# Reading a nanobody interface, side chain by side chain

Let's begin with an arginine. It sits on a helix of our target, a SUI1 domain-containing protein from Stramenopiles, with a second arginine on one side and a hydrophobic patch on the other. Facing it is our binder, a nanobody.

The target, possibly one domain of the protein: MAVNDIQNLVSYDAFADAEDVSTSSGDKVHVRVQQRNGRKCLTTVQGLASDLDLRRILKAFKQNFSCNGAIRKHKKMGFIIQLSGDQRLNIKRFVVEEEICVPSQIVMHGF

The starting nanobody: EVQLVESGGGLVQTGDSLRLSCAASGSDIAKYDLAWFRQAPGKQRELVARVETDGTTEYADFAKVRFTISRDTAKQTVYLQMSSLRPEDTAVYYCAVIKGYLIYWGQGTQVTVSS

Structure prediction before any mutation:
């Protein structure tokens, strides 16, 4: 429970992400991990292009990473894919291999 | 290269029915998931209805009772039957073909529902 409150404050630091705005902040795909409780964590993917089928991508993530997941709709941040566990490396490999993203689009965030 | 052309939109009144059509060319739509999306002014484009290659359908909550997606693969046409239309259904409606992880859109057709 408290993890959500803490994570919202920390994971939302747009200045630390200062990928800025410079030319194509809307083109970046942000992969974040956040601790849910104890040793459990969630990985979120934000900013996938609007011409991508998020439902099919989520299905592929769940099958290939053997994890649970869901798509969340946020009024301001749009659609976000949430996955159980730390899936950062798996996500990066998959989206680059399947040509869903180019490596330069991907911004990996730690704890 | 797939090409999609929507038709059937227009101005209607609350409670009316309307059938949207989407002519597809350049690909056999039987091989792909098909969908209708809509985008109201100032809002994100959102799913209305989806039909998978095996016939499985999915509808947005607002569409579950009032809208029906269908397809005619012989005519390479996708349909959206809309009933009990409301002013909040006013939007540009887009036909879509989903190949791999990509969504291919048509030009869209405007639906305007007056009170």
């Amino acid at each position: 429970m408290a993890v959500n409150d803490i994570q919202n404050l920390v994971s939302y630091d747009a200045f630390a992400d200062a990928e800025d705005v410079s030319t194509s902040s809307g083109d970046k795909v942000h992969v974040r991990v956040q601790q849910r409780n104890g040793r459990k964590c969630l990985t979120t993917v934000q900013g996938l292009a609007s011409d991508l089928d998020l439902r099919r991508i989520l299905k592929a993530f769940k099958q290939n990473f053997s994890c649970n997941g869901a798509i969340r709709k946020h009024k301001k941040m749009g659609f976000i894919i949430q996955l159980s566990g730390d899936q950062r490396l798996n996500i990066k490999r998959f989206v680059v291999e399947e040509e869903i993203c180019v490596p330069s689009q991907i911004v990996m965030h730690g704890f | 290269e797939v090409q999609l052309v929507e038709s059937g939109g227009g101005l209607v009144q609350t409670g009316d029915s309307l059938r949207l059509s989407c002519a597809a060319s350049g690909s056999d739509i039987a091989k792909y998931d098909l969908a209708w999306f809509r985008q109201a002014p100032g809002k994100q484009r959102e799913l209305v209805a989806r039909v998978e290659t095996d016939g499985t359908t999915e509808y947005a909550d607002f569409a579950k009772v009032r809208f029906t997606i269908s397809r005619d693969t012989a005519k390479q046409t996708v349909y959206l039957q809309m009933s009990s239309l409301r002013p909040e259904d006013t939007a540009v409606y887009y036909c879509a073909v989903i190949k791999g992880y990509l969504i291919y859109w048509g030009q869209g057709t405007q639906v305007t529902v007056s009170s």

Numbering runs sequentially along each chain, with no antibody scheme. Every structure and binding effect here is inferred by computation, not observed.

Our arginine is target R56, which pairs with the binder's D33 in CDR1. Its neighbour R55 pairs with binder E52 and E58 in CDR2, while CDR3 follows the target's D51–D53 loop. Each design alters the best sequence so far, which we'll call the parent sequence.

## 1. D33→W and L102→E

Per the model, binding after D33→W and L102→E moves sharply downward. No reliable pose emerges, so we can only reason from the old contacts. Tryptophan cannot replace the salt bridge to target R56, and glutamate brings negative charge to where leucine rested against target D51 and L52.

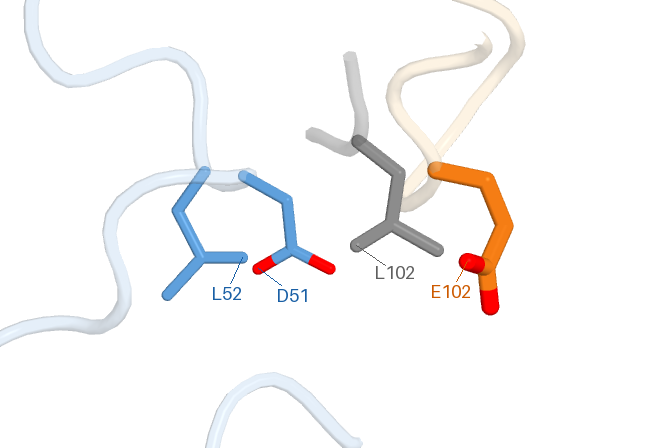
L102→E, laid onto the earlier pose beside target D51 and L52, with the old side chain gray, the new one orange and target residues blue. Throughout, dashed lines are the polar contacts of just the one model drawn; the text follows the consensus of the predictions, so the two can differ.

## 2. D33→L and I103→L

The variant with D33→L and I103→L is predicted to bind far worse. Again the model cannot place it with confidence. Leucine at 33 gives up the charge facing target R56, while leucine at 103 reshapes a side chain lying along target D51, L52 and D53. Either could be responsible.

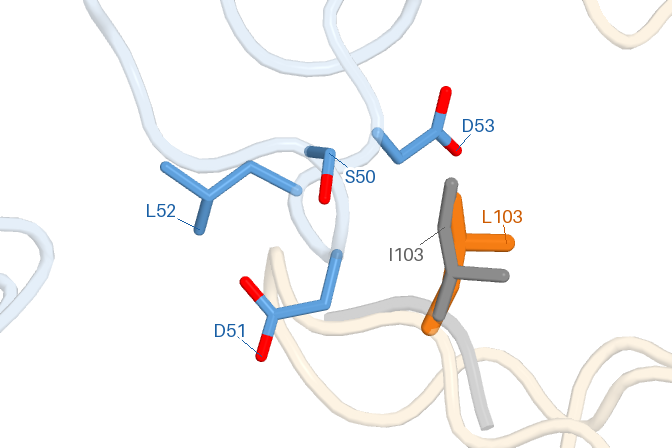
I103→L beside target S50, D51, L52 and D53.

## 3. E52→W and Y101→H

Here's what E52→W and Y101→H do: they lower predicted affinity greatly. The pose is uncertain, but consider what we remove. Binder E52 paired with target R55, and Y101 nestled among target R56, I57, A60, F94, E98 and I100. A smaller, more polar histidine may fill that pocket poorly.

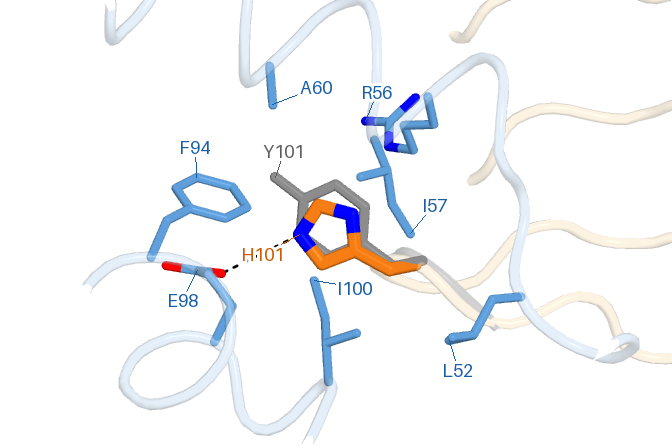
Y101→H among target R56, I57, A60, F94, E98 and I100.

## 4. E52→D and L102→R

With E52→D and L102→R, modelled binding moves upward. The shorter acid still reaches target R55. Arginine keeps leucine's contact with target L52, adds a salt bridge to D51 and hydrogen-bonds to the target's I100 backbone. Those additions plausibly explain the gain, though the changes come together. This becomes the parent sequence.

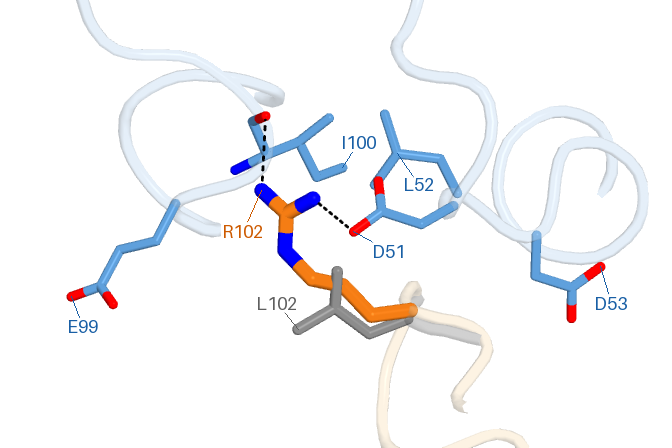
L102→R near target D51, L52 and I100.

## 5. I98→Q and R102→K

The variant carrying I98→Q and R102→K is expected to bind much worse. We have no trustworthy pose. Glutamine puts a polar side chain where the binder touched target D53, and lysine keeps the charge facing D51 but lacks arginine's broad hydrogen-bonding head. We can't separate their effects.

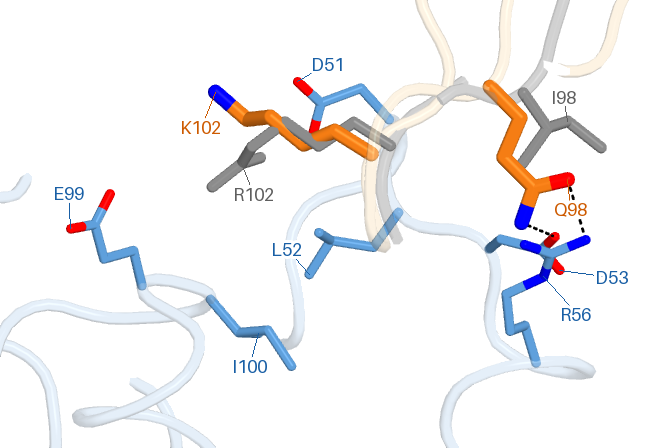
R102→K and I98→Q near target D51, L52, D53 and I100.

## 6. K99→I and Y101→W

What do K99→I and Y101→W do? They raise predicted affinity. Binder K99 only grazed target R56, and isoleucine makes no lasting contact. Tryptophan keeps tyrosine's pocket contacts and its backbone bond to target D53, and adds a hydrogen bond to target E98.

The larger ring may fit better, or removing a positive charge near R56 may help. Although binder R102 loses its bond to target I100, both changes enter the parent sequence.

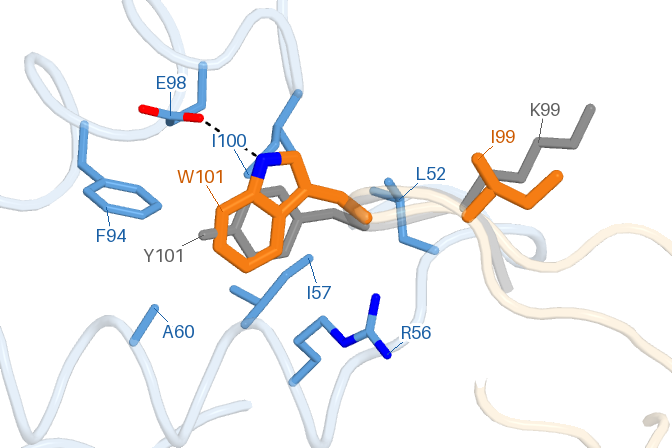
Y101→W and K99→I, with target R56, I57, A60, F94, E98 and I100.

## 7. D33→R and I98→K

After D33→R and I98→K, computed binding falls steeply. Lysine does gain a salt bridge to target D53, but binder R50 loses its own. Arginine at 33 no longer engages target R56, and binder E58 lets go of R55. Extra positive charge seems unwelcome near these arginines.

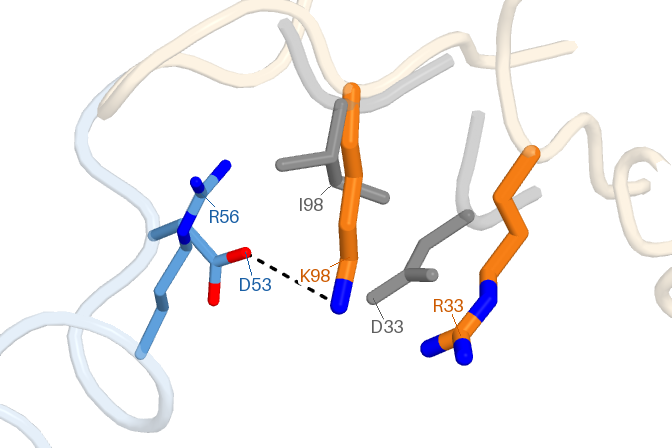
I98→K and D33→R beside target D53 and R56.

## 8. D33→G and I99→F

The D33→G, I99→F variant is predicted to bind worse. Binder position 99 has no steady target contact with either side chain, whereas glycine at 33 forfeits the salt bridge to target R56. That loss is the likelier cause.

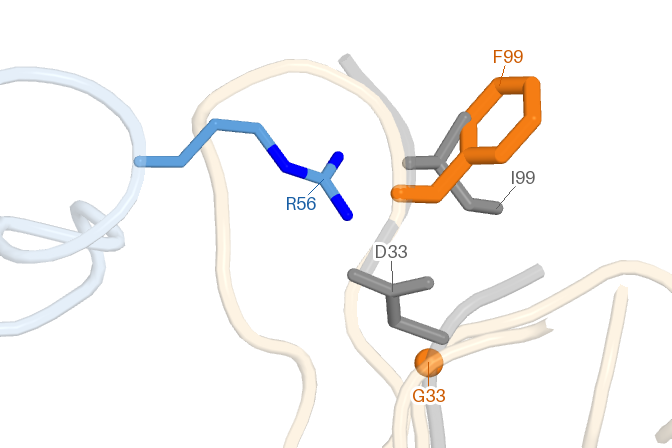
D33→G and I99→F near target R56.

## 9. R50→H and G100→D

Now take R50→H and G100→D: they lower predicted affinity. Aspartate preserves glycine's backbone hydrogen bond to target R56. Histidine, however, drops the salt bridge to target D53 and merely brushes R55. Binder R50 sat close to both target arginines, yet relieving that repulsion apparently doesn't cover the costs.

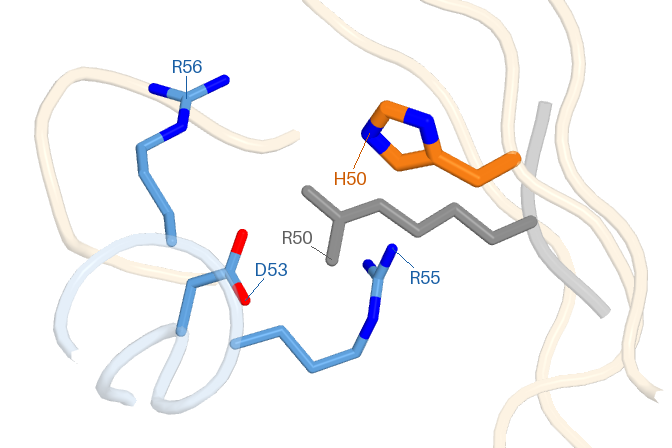
R50→H beside target D53, R55 and R56.

## 10. I98→F

Per the model, I98→F moves binding upward. This change comes alone, so it earns the credit. Phenylalanine lies against target D53, as isoleucine did, and binder D33 now reaches target R55 as well as R56. Perhaps the larger ring settles its neighbours into better positions. We carry it into the parent sequence.

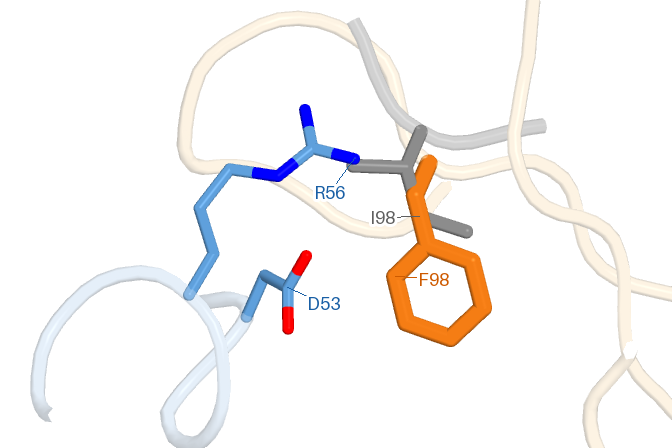
I98→F beside target D53 and R56.

## 11. G100→A and W101→M

With G100→A and W101→M, the nanobody is expected to bind far worse. Alanine loses the backbone bond to target R56. Methionine keeps the backbone bond to D53, but within the target's pocket it touches only I57 and F94, and the hydrogen bond to E98 disappears. A slim chain seems a poor substitute for the broad ring.

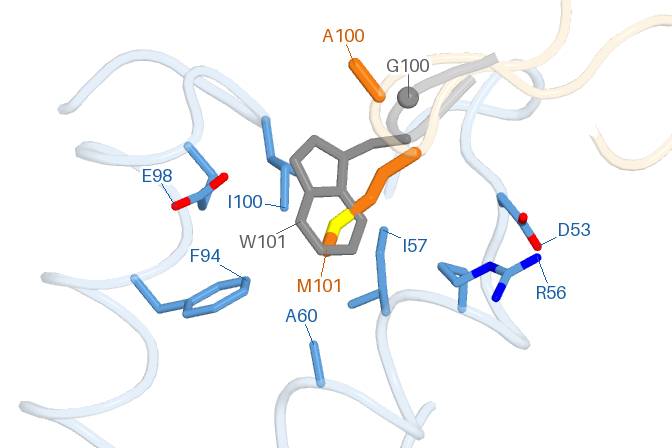
W101→M and G100→A, with target R56, I57, A60, F94, E98 and I100.

## 12. E58→A and I103→F

Here's the effect of E58→A and I103→F: predicted affinity drops heavily. Alanine cannot pair with target R55. Phenylalanine holds the backbone bond to target D51 but loses contact with D53. The pose shifts, and binder D33 also parts from R55. Lost charge and added bulk could both contribute.

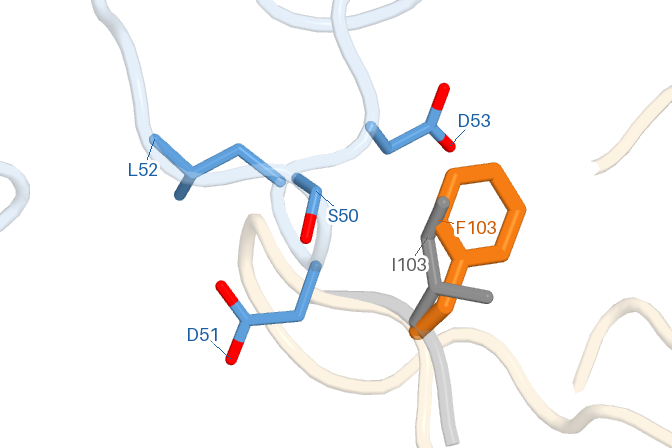
I103→F along target S50, D51, L52 and D53.

## 13. D33→L and F98→R

Following D33→L and F98→R, modelled binding moves far downward. Leucine abandons both target arginines. The new arginine pairs with target D53 but sits near the like charge of R56, and binder R50 loses D53 as the pose shifts. As in design 7, a positive residue at 98 may be competing with R50.

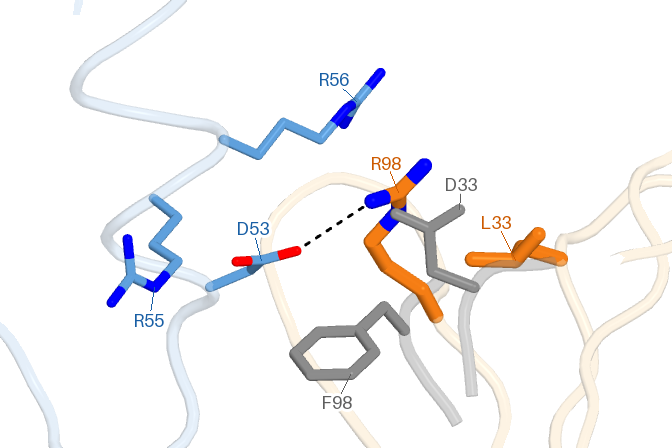
F98→R and D33→L beside target D53, R55 and R56.

## 14. D33→W and W101→H

The variant combining D33→W and W101→H is predicted to bind much worse. No dependable pose is found. It removes an acid serving target R55 and R56 and shrinks the ring in the pocket. Both substitutions appeared earlier in designs with large predicted losses, but neither is tested alone.

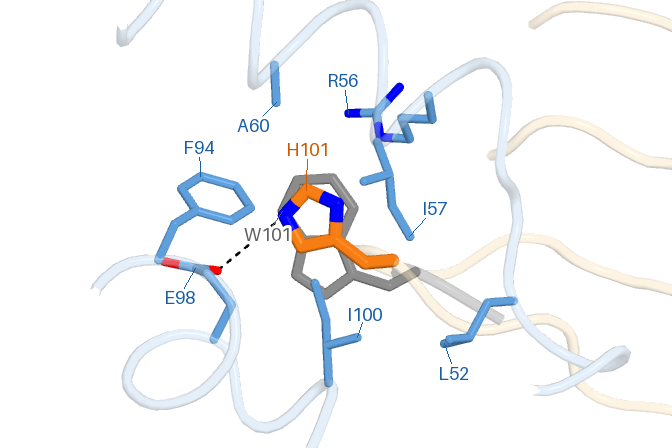
W101→H among target R56, I57, A60, F94, E98 and I100.

## 15. R50→Y and E58→R

What about R50→Y and E58→R? They cut predicted affinity severely. Neither new side chain holds on to the target, and binder D33 and D52 both lose target R55. Binder Q44 picks up a contact with target K73, but the charge network has largely unravelled, plausibly in part because an arginine replaces one of R55's acidic partners.

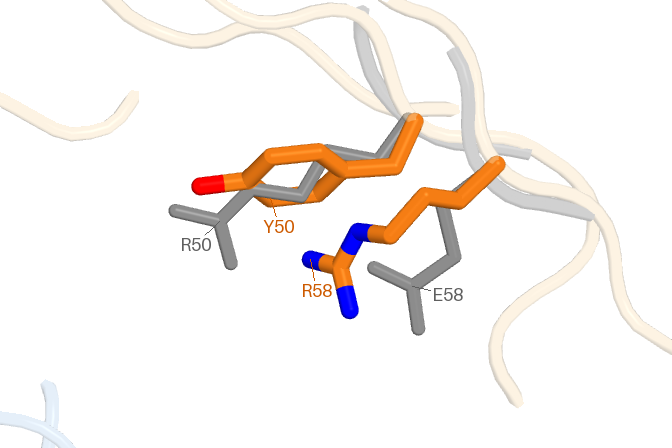
R50→Y and E58→R, with the old binder laid onto the new pose and no target residue close enough to draw.

## 16. R50→F

With R50→F alone, computed binding moves sharply downward. Phenylalanine still leans on target R55 but cannot pair with D53, and binder D52 and E58 both lose their salt bridges to R55. We can infer that the binder's arginine helps organize the surrounding charges.

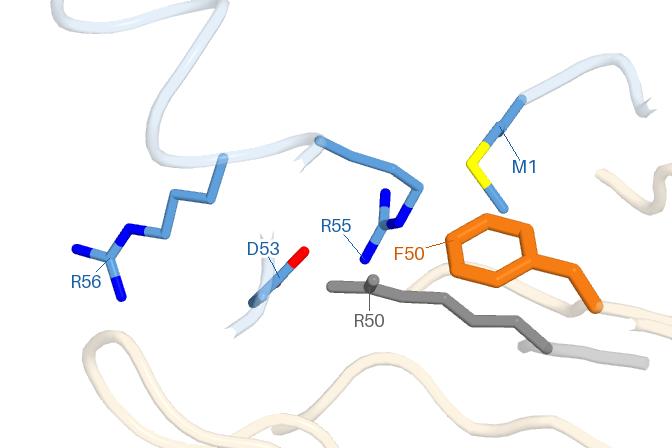
R50→F beside target D53, R55 and R56.

## What this target wants

The best overall is design 10, carrying E52→D, I98→F, K99→I, Y101→W and L102→R. It is predicted to bind far better than the start, with a confidently modelled interface.

Its sequence: EVQLVESGGGLVQTGDSLRLSCAASGSDIAKYDLAWFRQAPGKQRELVARVDTDGTTEYADFAKVRFTISRDTAKQTVYLQMSSLRPEDTAVYYCAVFIGWRIYWGQGTQVTVSS

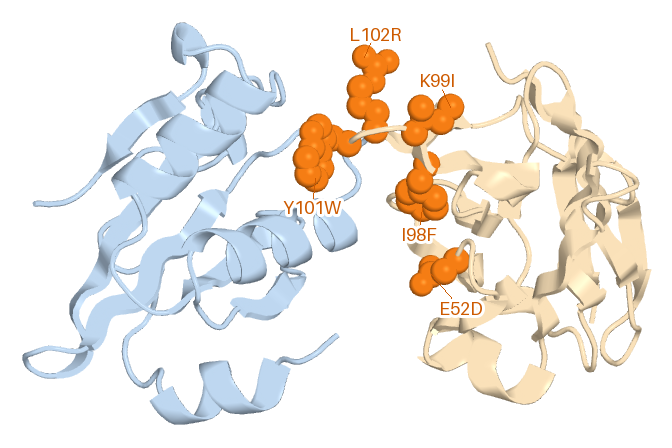
The final complex, with the target pale blue, the binder pale orange and the changed side chains as orange spheres.

The predictions favor acids at binder positions 33, 52 and 58 around target R55, with D33 also reaching R56. Among them they favor arginine at binder 50, paired with target D53.

In CDR3, they favor phenylalanine at 98 against target D53, and tryptophan at 101 in the pocket formed by target R56, I57, A60, F94, E98 and I100. Arginine at binder 102 complements target D51, and isoleucine at 103 follows the same loop. The binder's backbone matters too, bonding from G100, W101 and I103 to target R56, D53 and D51, respectively.

They disfavor removing the acids, replacing binder R50, putting polar or positive residues at binder 98, and shrinking the side chain at 101. Of those warnings, only the one about R50 rests on a change made alone.